The target is the transcriptional regulator MraZ from Bacillota.

Target sequence: MLIGEYQHIVDAKGRVFIPARFREELGLRFIVSKGLDNCLFVYSIKEWALLEEKIRSLPLSKARNLQRFFFAGAAEVEADKQGRVLIPQSLRDYASLTKEVTIIGASNRVEIWDKQKWEDMCEGITPQSIAEAMDELGF

Starting nanobody (VHH), numbered sequentially along the chain: EVQLVESGGGLVQPGGSLTLSCAASGFTIDGLQMAWYRQAPGKKRELVAFIRAFGKTGYMDSVKGRFTISRDNAKNSVYLQMNSLRAEDTAVYYCAAIDLAAGWGSWGQGTLVTVSS

A model of the two together, with the target as the first chain:
Amino acid sequence: MLIGEYQHIVDAKGRVFIPARFREELGLRFIVSKGLDNCLFVYSIKEWALLEEKIRSLPLSKARNLQRFFFAGAAEVEADKQGRVLIPQSLRDYASLTKEVTIIGASNRVEIWDKQKWEDMCEGITPQSIAEAMDELGF
Amino acid sequence: EVQLVESGGGLVQPGGSLTLSCAASGFTIDGLQMAWYRQAPGKKRELVAFIRAFGKTGYMDSVKGRFTISRDNAKNSVYLQMNSLRAEDTAVYYCAAIDLAAGWGSWGQGTLVTVSS
Repeated sequence: MLIGEYQHIVDAKGRVFIPARFREELGLRFIVSKGLDNCLFVYSIKEWALLEEKIRSLPLSKARNLQRFFFAGAAEVEADKQGRVLIPQSLRDYASLTKEVTIIGASNRVEIWDKQKWEDMCEGITPQSIAEAMDELGF
Repeated sequence: EVQLVESGGGLVQPGGSLTLSCAASGFTIDGLQMAWYRQAPGKKRELVAFIRAFGKTGYMDSVKGRFTISRDNAKNSVYLQMNSLRAEDTAVYYCAAIDLAAGWGSWGQGTLVTVSS
């Protein structure tokens, strides 16, 4: 299960360090694609195949749009010895990845965000919203 | 086996101080949001304080300036320093680890804090 939030940078070559905790579940090679809300989704090969299967089970008109969104720009990548992965320029442009990034676990995938966009997304996190989430988790 | 174990509760007079500790085992708190909750008898559980993976904190209004949450990732532990304690702070205090993006949470059994003359 992928959990946790980490901060890193995009280097001059467009490489991003992937935390070892995530690489243990993602494997040596994994898929980076466009994500919702202008972030990147990162899937293990196994999880990517499950996503593909789900999309193919939808009505053709919906399946085509999702295929174009997720698959057309996706890249299979491999982390180097230092645990960094080269993110293709088109994906970095889509997610506005220029310097500081936040990398999070989202259960069955990893997400890579521009740090400021992630902070803006999290602005709604308040003591009350956390208490409500804890109630939903059975706390 | 994922566990959070709270300690440091007890009886204290109004105006006093206590430090609560929370030790995690079976997982690392590194990268996780941590929180303290409390529940007084007959009342709803309420968030007291949280600390994000990178140290940003938040507090409920009634404890701001009196309570301080901190984390020590190397010791896999979270703390709540409670100063200027009041009778209304009497509750069972629970430590929690939360990841909203993954829909994951873990919490302990709690430690009792009693503020009484």

All structures here are computed, and so is every verdict on whether binding rises, falls or holds; nothing is measured.

## Variant 1: D99S

Does D99S damage the interface between the binder and the target?

Result: No, it likely benefits binding. In CDR3, D99 rests against target I3 and hydrogen-bonds to the backbone of target G4. Serine keeps only the I3 contact, so the benefit may come from removing a charge beside a hydrophobic residue. Elsewhere, binder A53 and A101 gain contacts with target E5 and A106 respectively, while framework Y37 and Y94 lose target F139 and Y37 loses its hydrogen bond to target I130. This variant becomes the parent, the best design so far, on which the next replacements are made.

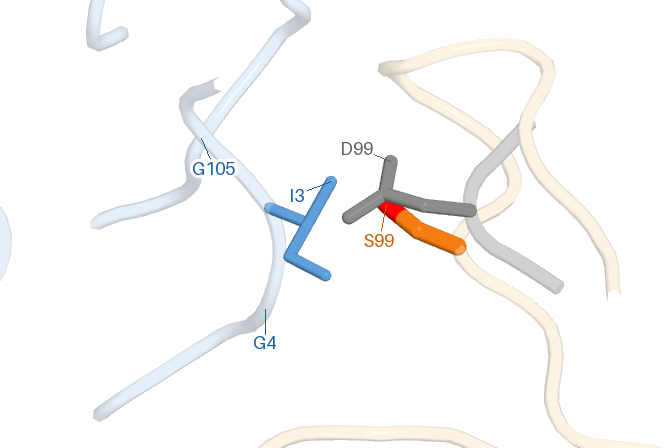
D99S is shown with the old side chain in gray, the new one in orange, and target I3, G4 and G105 in blue. These views use one predicted model apiece and draw its polar contacts as dashes; the discussion ignores those that don't recur across predictions.

## Variant 2: W104F

After W104F, how well does the binder bind?

Result: Probably less well than before. W104 in CDR3 lies against target I3, and phenylalanine touches both I3 and target M1. The contacts alone do not explain the decline. The parent keeps tryptophan.

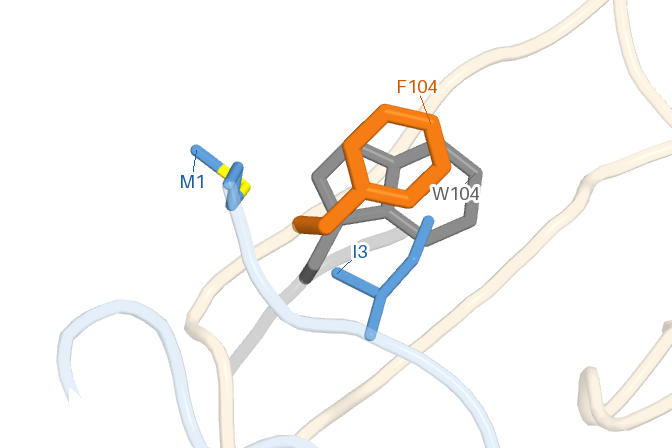
W104F is shown with target M1 and I3.

## Variant 3: L32N

What consequence does L32N have for binding?

Result: Predicted binding becomes much weaker. L32 in CDR1 makes a hydrophobic contact with target I3, whereas with asparagine the binder cannot be placed reliably on the target. A polar amide is probably a poor partner for isoleucine. L32 stays.

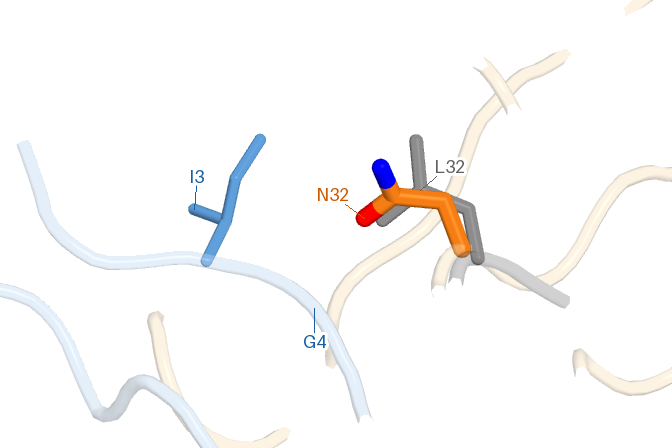
L32N is shown with target I3 and G4.

## Variant 4: R52V

Following R52V, how does the binder compare with the parent?

Result: It is predicted to bind worse. R52 in CDR2 forms a salt bridge with target E119, while valine makes no lasting contact. It seems to lack both the reach and the charge this acidic spot calls for, and R52 stays.

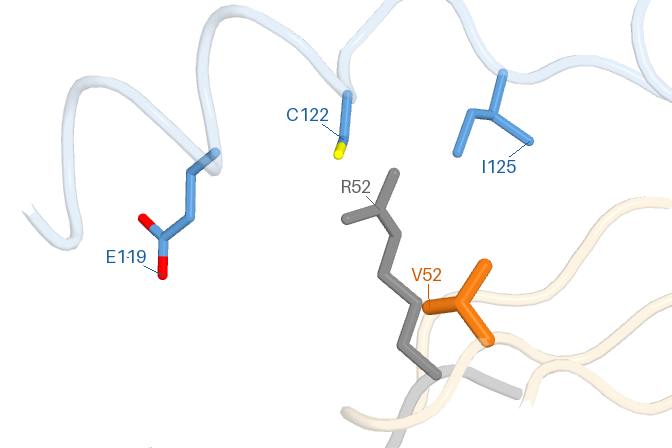
R52V is shown with target E119, C122 and I125.

## Variant 5: S99V

Does S99V harm the interface?

Result: Yes, binding likely suffers greatly. S99 in CDR3 sits against target I3, and valine leaves the binder without a dependable binding position. Although valine is hydrophobic like I3, its branched side chain may not fit the space. Serine is retained.

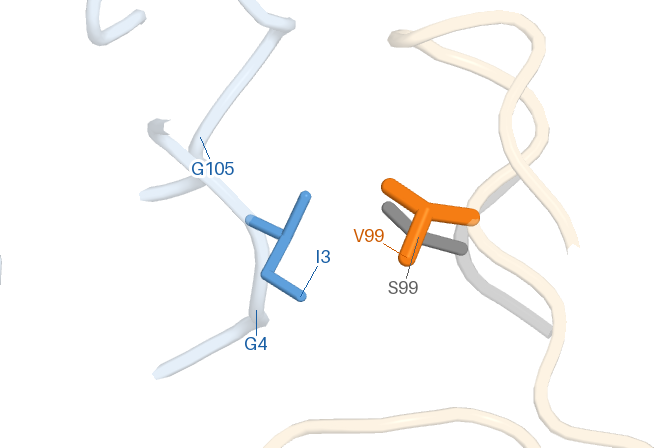
S99V is shown with target I3, G4 and G105.

## Variant 6: L32Y, S99Y, A101S

How well does the binder bind after L32Y, S99Y and A101S?

Result: Probably far less well than before. In the parent, L32 in CDR1 and S99 in CDR3 meet target I3, and A101 in CDR3 meets target A106. No convincing complex emerges for the variant. Two tyrosines may crowd I3, but the three effects cannot be separated. None is kept.

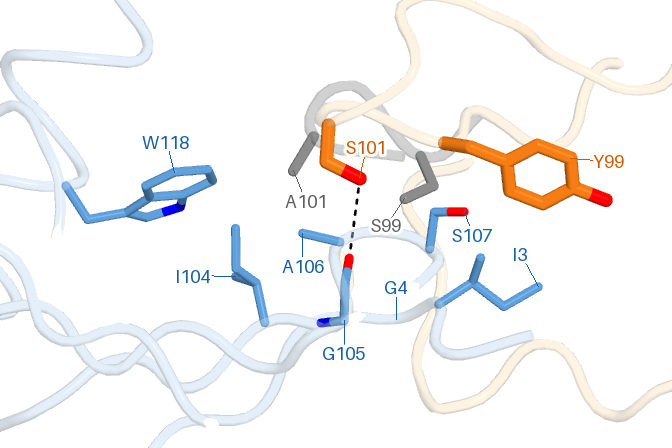
A101S and S99Y are shown with target residues including I3, G4 and A106.

## Variant 7: D30Q, I98W

What do D30Q and I98W together do to binding?

Result: Binding is expected to weaken sharply. In the parent, D30 in CDR1 has a backbone hydrogen bond with target Y6, and I98 in CDR3 grazes target I130. The variant's placement is uncertain. Tryptophan may be too bulky here, though D30Q could also contribute. The parent is unchanged.

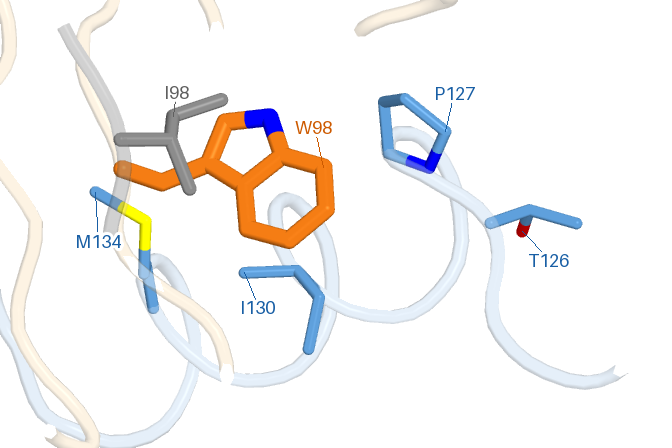
I98W is shown with target T126, P127, I130 and M134.

## Variant 8: A101I

With A101I, how does the binder measure up to the parent?

Result: Its modelled binding is worse. A101 in CDR3 contacts target A106, and isoleucine reaches target I104 as well. The added contact does not pay off, perhaps because the larger side chain strains the loop's fit. Alanine stays.

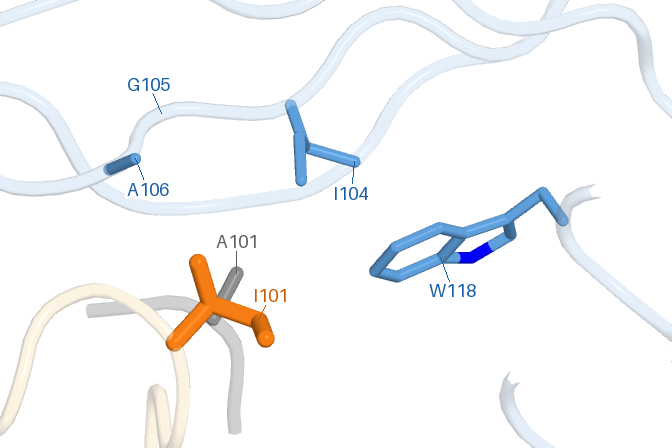
A101I is shown with target I104, G105, A106 and W118.

## Variant 9: W104M

Is the interface damaged by W104M?

Result: Yes, binding likely suffers badly. The parent's W104 lies against target I3, and with methionine no trustworthy arrangement is found. Together with the milder loss from phenylalanine, this suggests that the CDR3 position needs a broad, rigid aromatic ring system. W104 is retained.

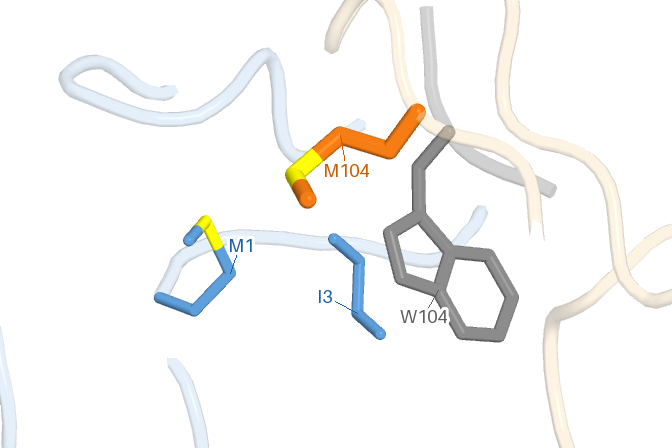
W104M is shown with target M1 and I3.

## Variant 10: G31A, L32D, A101D

After G31A, L32D and A101D, how well does the binder bind?

Result: Probably much less well. In the parent, G31 in CDR1 pairs backbone to backbone with target E5, while L32 and A101 touch target I3 and A106 respectively. The variant has no well-defined position on the target. Placing aspartates against nonpolar residues is plausibly costly, and losing glycine may restrict the loop, but no single cause is isolated. All three are dropped.

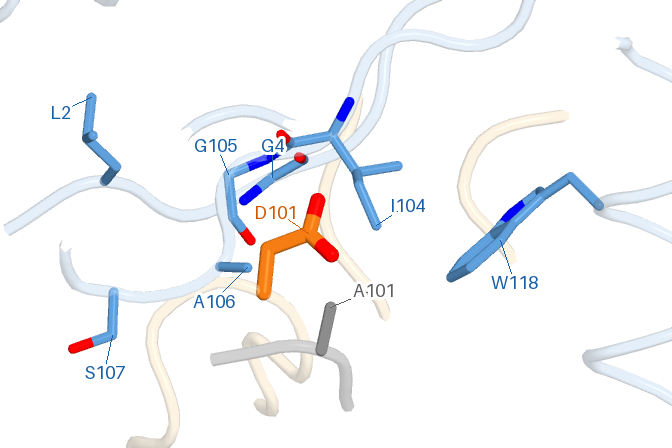
A101D is shown with target residues including I104, A106 and W118, with the variant laid onto the parent's pose.

## Variant 11: Q33I, F54T, I98V

What consequence do Q33I, F54T and I98V have for binding?

Result: Predicted binding becomes stronger. In CDR1, Q33 has no steady contact, whereas isoleucine brushes target I130. In CDR2, F54 lies across target E5, Y6 and Q7, while threonine only skims E5, Q7 and E119. In CDR3, I98V trades a glancing contact with target I130 for packing against target M134.

Nearby, binder T28 gains a hydrogen bond to target R21. Binder D30 gains a salt bridge to R21 and exchanges its backbone hydrogen bond with target Y6 for another hydrogen bond to that residue. These polar links may explain the gain, but no single replacement can be credited. All three pass into the new parent.

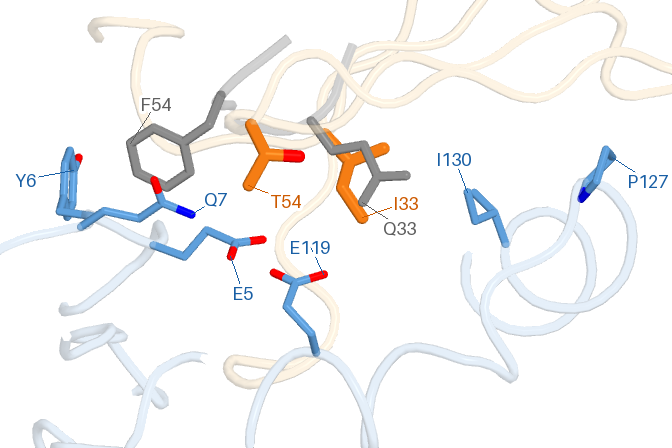
F54T and Q33I are shown with target residues including E5, Q7, E119 and I130.

## Variant 12: G103K

Following G103K, how does the binder compare with the parent?

Result: It is predicted to bind comparably. At this CDR3 position, glycine and lysine alike only graze target L137, suggesting room for a side chain but little for lysine to engage. The parent keeps glycine.

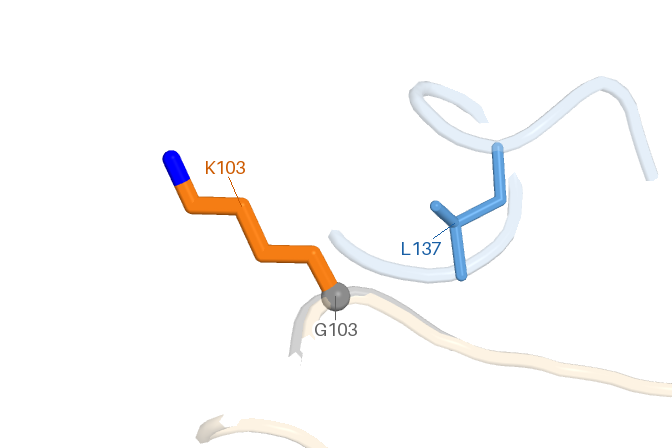
G103K is shown with target L137.

## Variant 13: T54N, V98F, G103K

Do T54N, V98F and G103K damage the interface?

Result: Yes, binding likely suffers. In CDR2, N54 replaces threonine's light contacts with a hydrogen bond to target E119. In CDR3, F98 reaches target I130 as well as M134, and K103 still skims target L137. However, framework Y37, Y94 and W107 lose contact with target A131, F139 and G138 respectively. Since G103K alone is neutral, the other replacements are likelier causes, perhaps through phenylalanine pushing the framework away. None is kept.

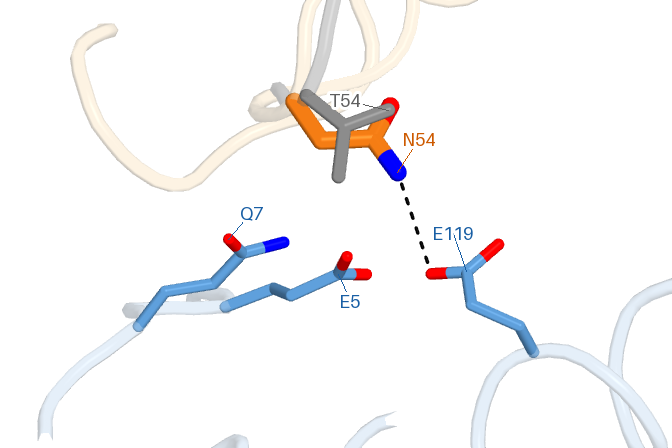
T54N is shown with target E5, Q7 and E119.

## Variant 14: D30W, A102H

How well does the binder bind with D30W and A102H?

Result: Probably far less well than before. The parent's D30 bonds with target Y6 and R21, and its A102 in CDR3 nestles against target I3, A106 and S107. The variant cannot be positioned with confidence. Tryptophan cannot form the salt bridge and histidine may overfill alanine's niche, so either could be responsible. The parent stands.

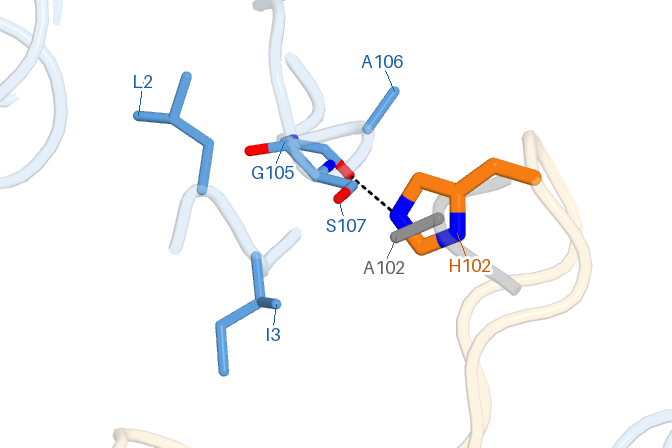
A102H is shown with target residues including I3, A106 and S107.

## Variant 15: D30E, S99V, A102H

How do D30E, S99V and A102H affect binding?

Result: Computed binding becomes much weaker. In the parent, D30 holds target Y6 and R21, while S99 and A102 both meet target I3. No reliable complex is obtained for the variant. S99V alone is already very damaging in an earlier parent, so this says little about the other two. All are discarded.

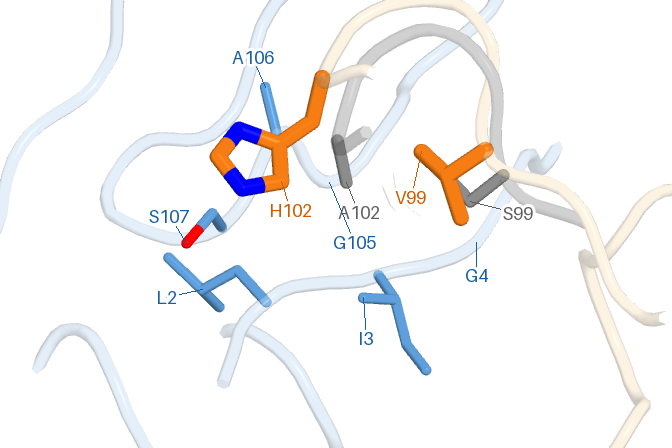
A102H and S99V are shown with target residues including I3, G4, A106 and S107.

## Variant 16: T28R, R52Y

After T28R and R52Y, how does the binder compare with the parent?

Result: It is predicted to bind far worse. The parent's T28 in CDR1 hydrogen-bonds to target R21, and its R52 in CDR2 forms salt bridges with target E5 and E119 while touching target C122. Where the variant sits is unclear. Tyrosine cannot make those bridges, and the new arginine may repel target R21. Both could contribute, and neither is kept.

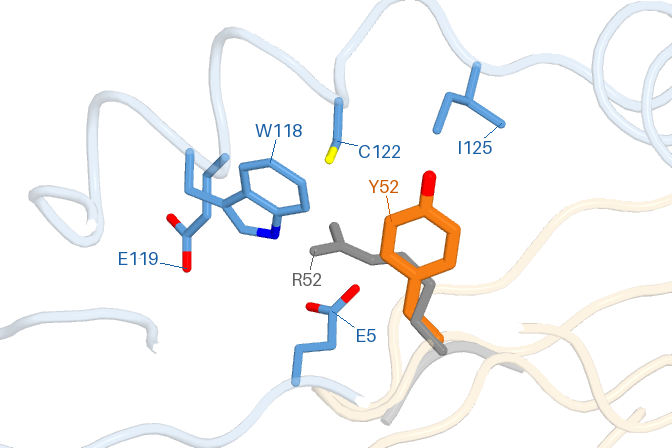
R52Y is shown with target residues including E5, E119 and C122.

## Variant 17: T28Y, V98I

Do T28Y and V98I harm the interface?

Result: No, they likely benefit binding. In CDR1, threonine's hydrogen bond to target R21 gives way to tyrosine packing against it, a common pairing of an aromatic ring with arginine. In CDR3, position 98 returns to isoleucine and keeps its contact with target M134. Framework Y37 loses target A131. Better packing at either position could account for the gain, and both replacements are carried forward.

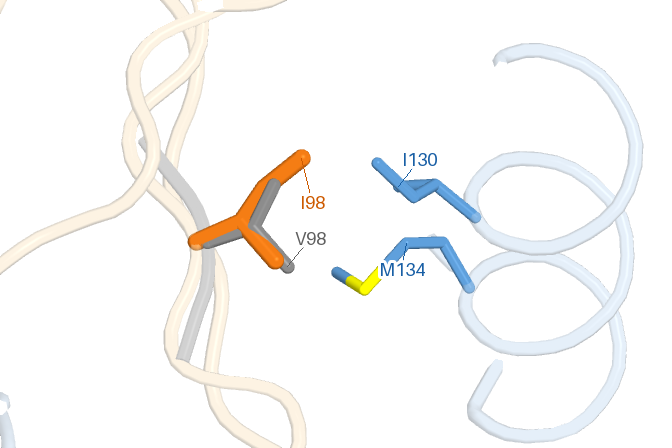
V98I is shown with target I130 and M134.

## Variant 18: A102I

After A102I, how well does the binder bind?

Result: Probably much less well than before. At this CDR3 position, isoleucine touches target I3, A106 and S107 just as alanine does, but contacts shift elsewhere. Binder A101 moves from target A106 to W118, and binder R52 from target C122 to I125. Binder A53 loses target E5, while binder D30 gains packing with target Y6. The extra bulk may force the binder into a poorer fit. Alanine stays.

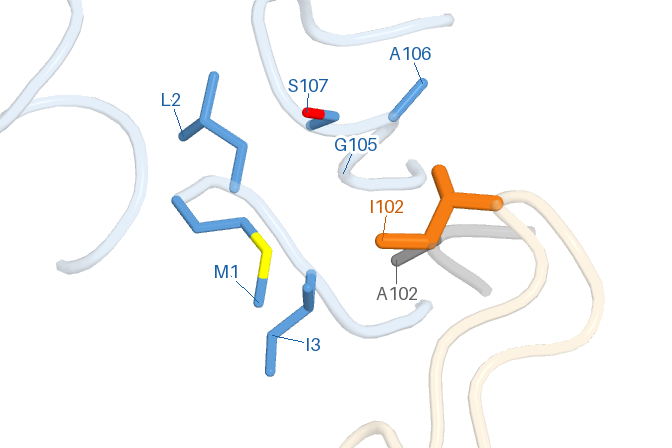
A102I is shown with target residues including I3, A106 and S107.

## What the target wants

The best design overall is variant 17, which differs from the start by T28Y, Q33I, F54T and D99S. It is predicted to bind far better than the start, and its interface is modelled with confidence.

Final sequence: EVQLVESGGGLVQPGGSLTLSCAASGFYIDGLIMAWYRQAPGKKRELVAFIRATGKTGYMDSVKGRFTISRDNAKNSVYLQMNSLRAEDTAVYYCAAISLAAGWGSWGQGTLVTVSS

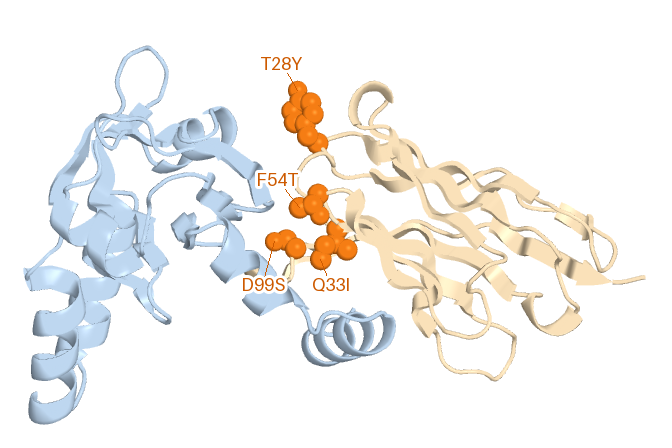
The whole final complex is shown with the target in pale blue, the binder in pale orange and the side chains that differ from the start as orange spheres.

The predictions favor a close, uncharged fit around target I3, A106 and S107. On the binder, that means hydrophobic L32, a large aromatic at 104, and small side chains in S99, A101 and A102.

They also favor complementary charges, with binder R52 and K56 facing target E119, R52 also reaching target E5, and binder D30 facing target R21. Binder Y28 lies against that same arginine, and binder G31 pairs with the backbone of target E5.

Toward the target's C-terminal end, the favored design offers nonpolar side chains. Binder L47, F50 and L100 cover target I130, and binder W107 meets target F139, though none of these is varied. A medium-sized aliphatic residue at binder position 98 suits target M134.

The predictions argue against bulky or branched residues at binder positions 99, 101 and 102, a polar residue at 32, and losing R52 or W104. Aromatics at 98 and replacements of D30 also look unfavorable, but appear only in combinations. On this surface, a side chain that fits seems to matter more than one that touches additional residues.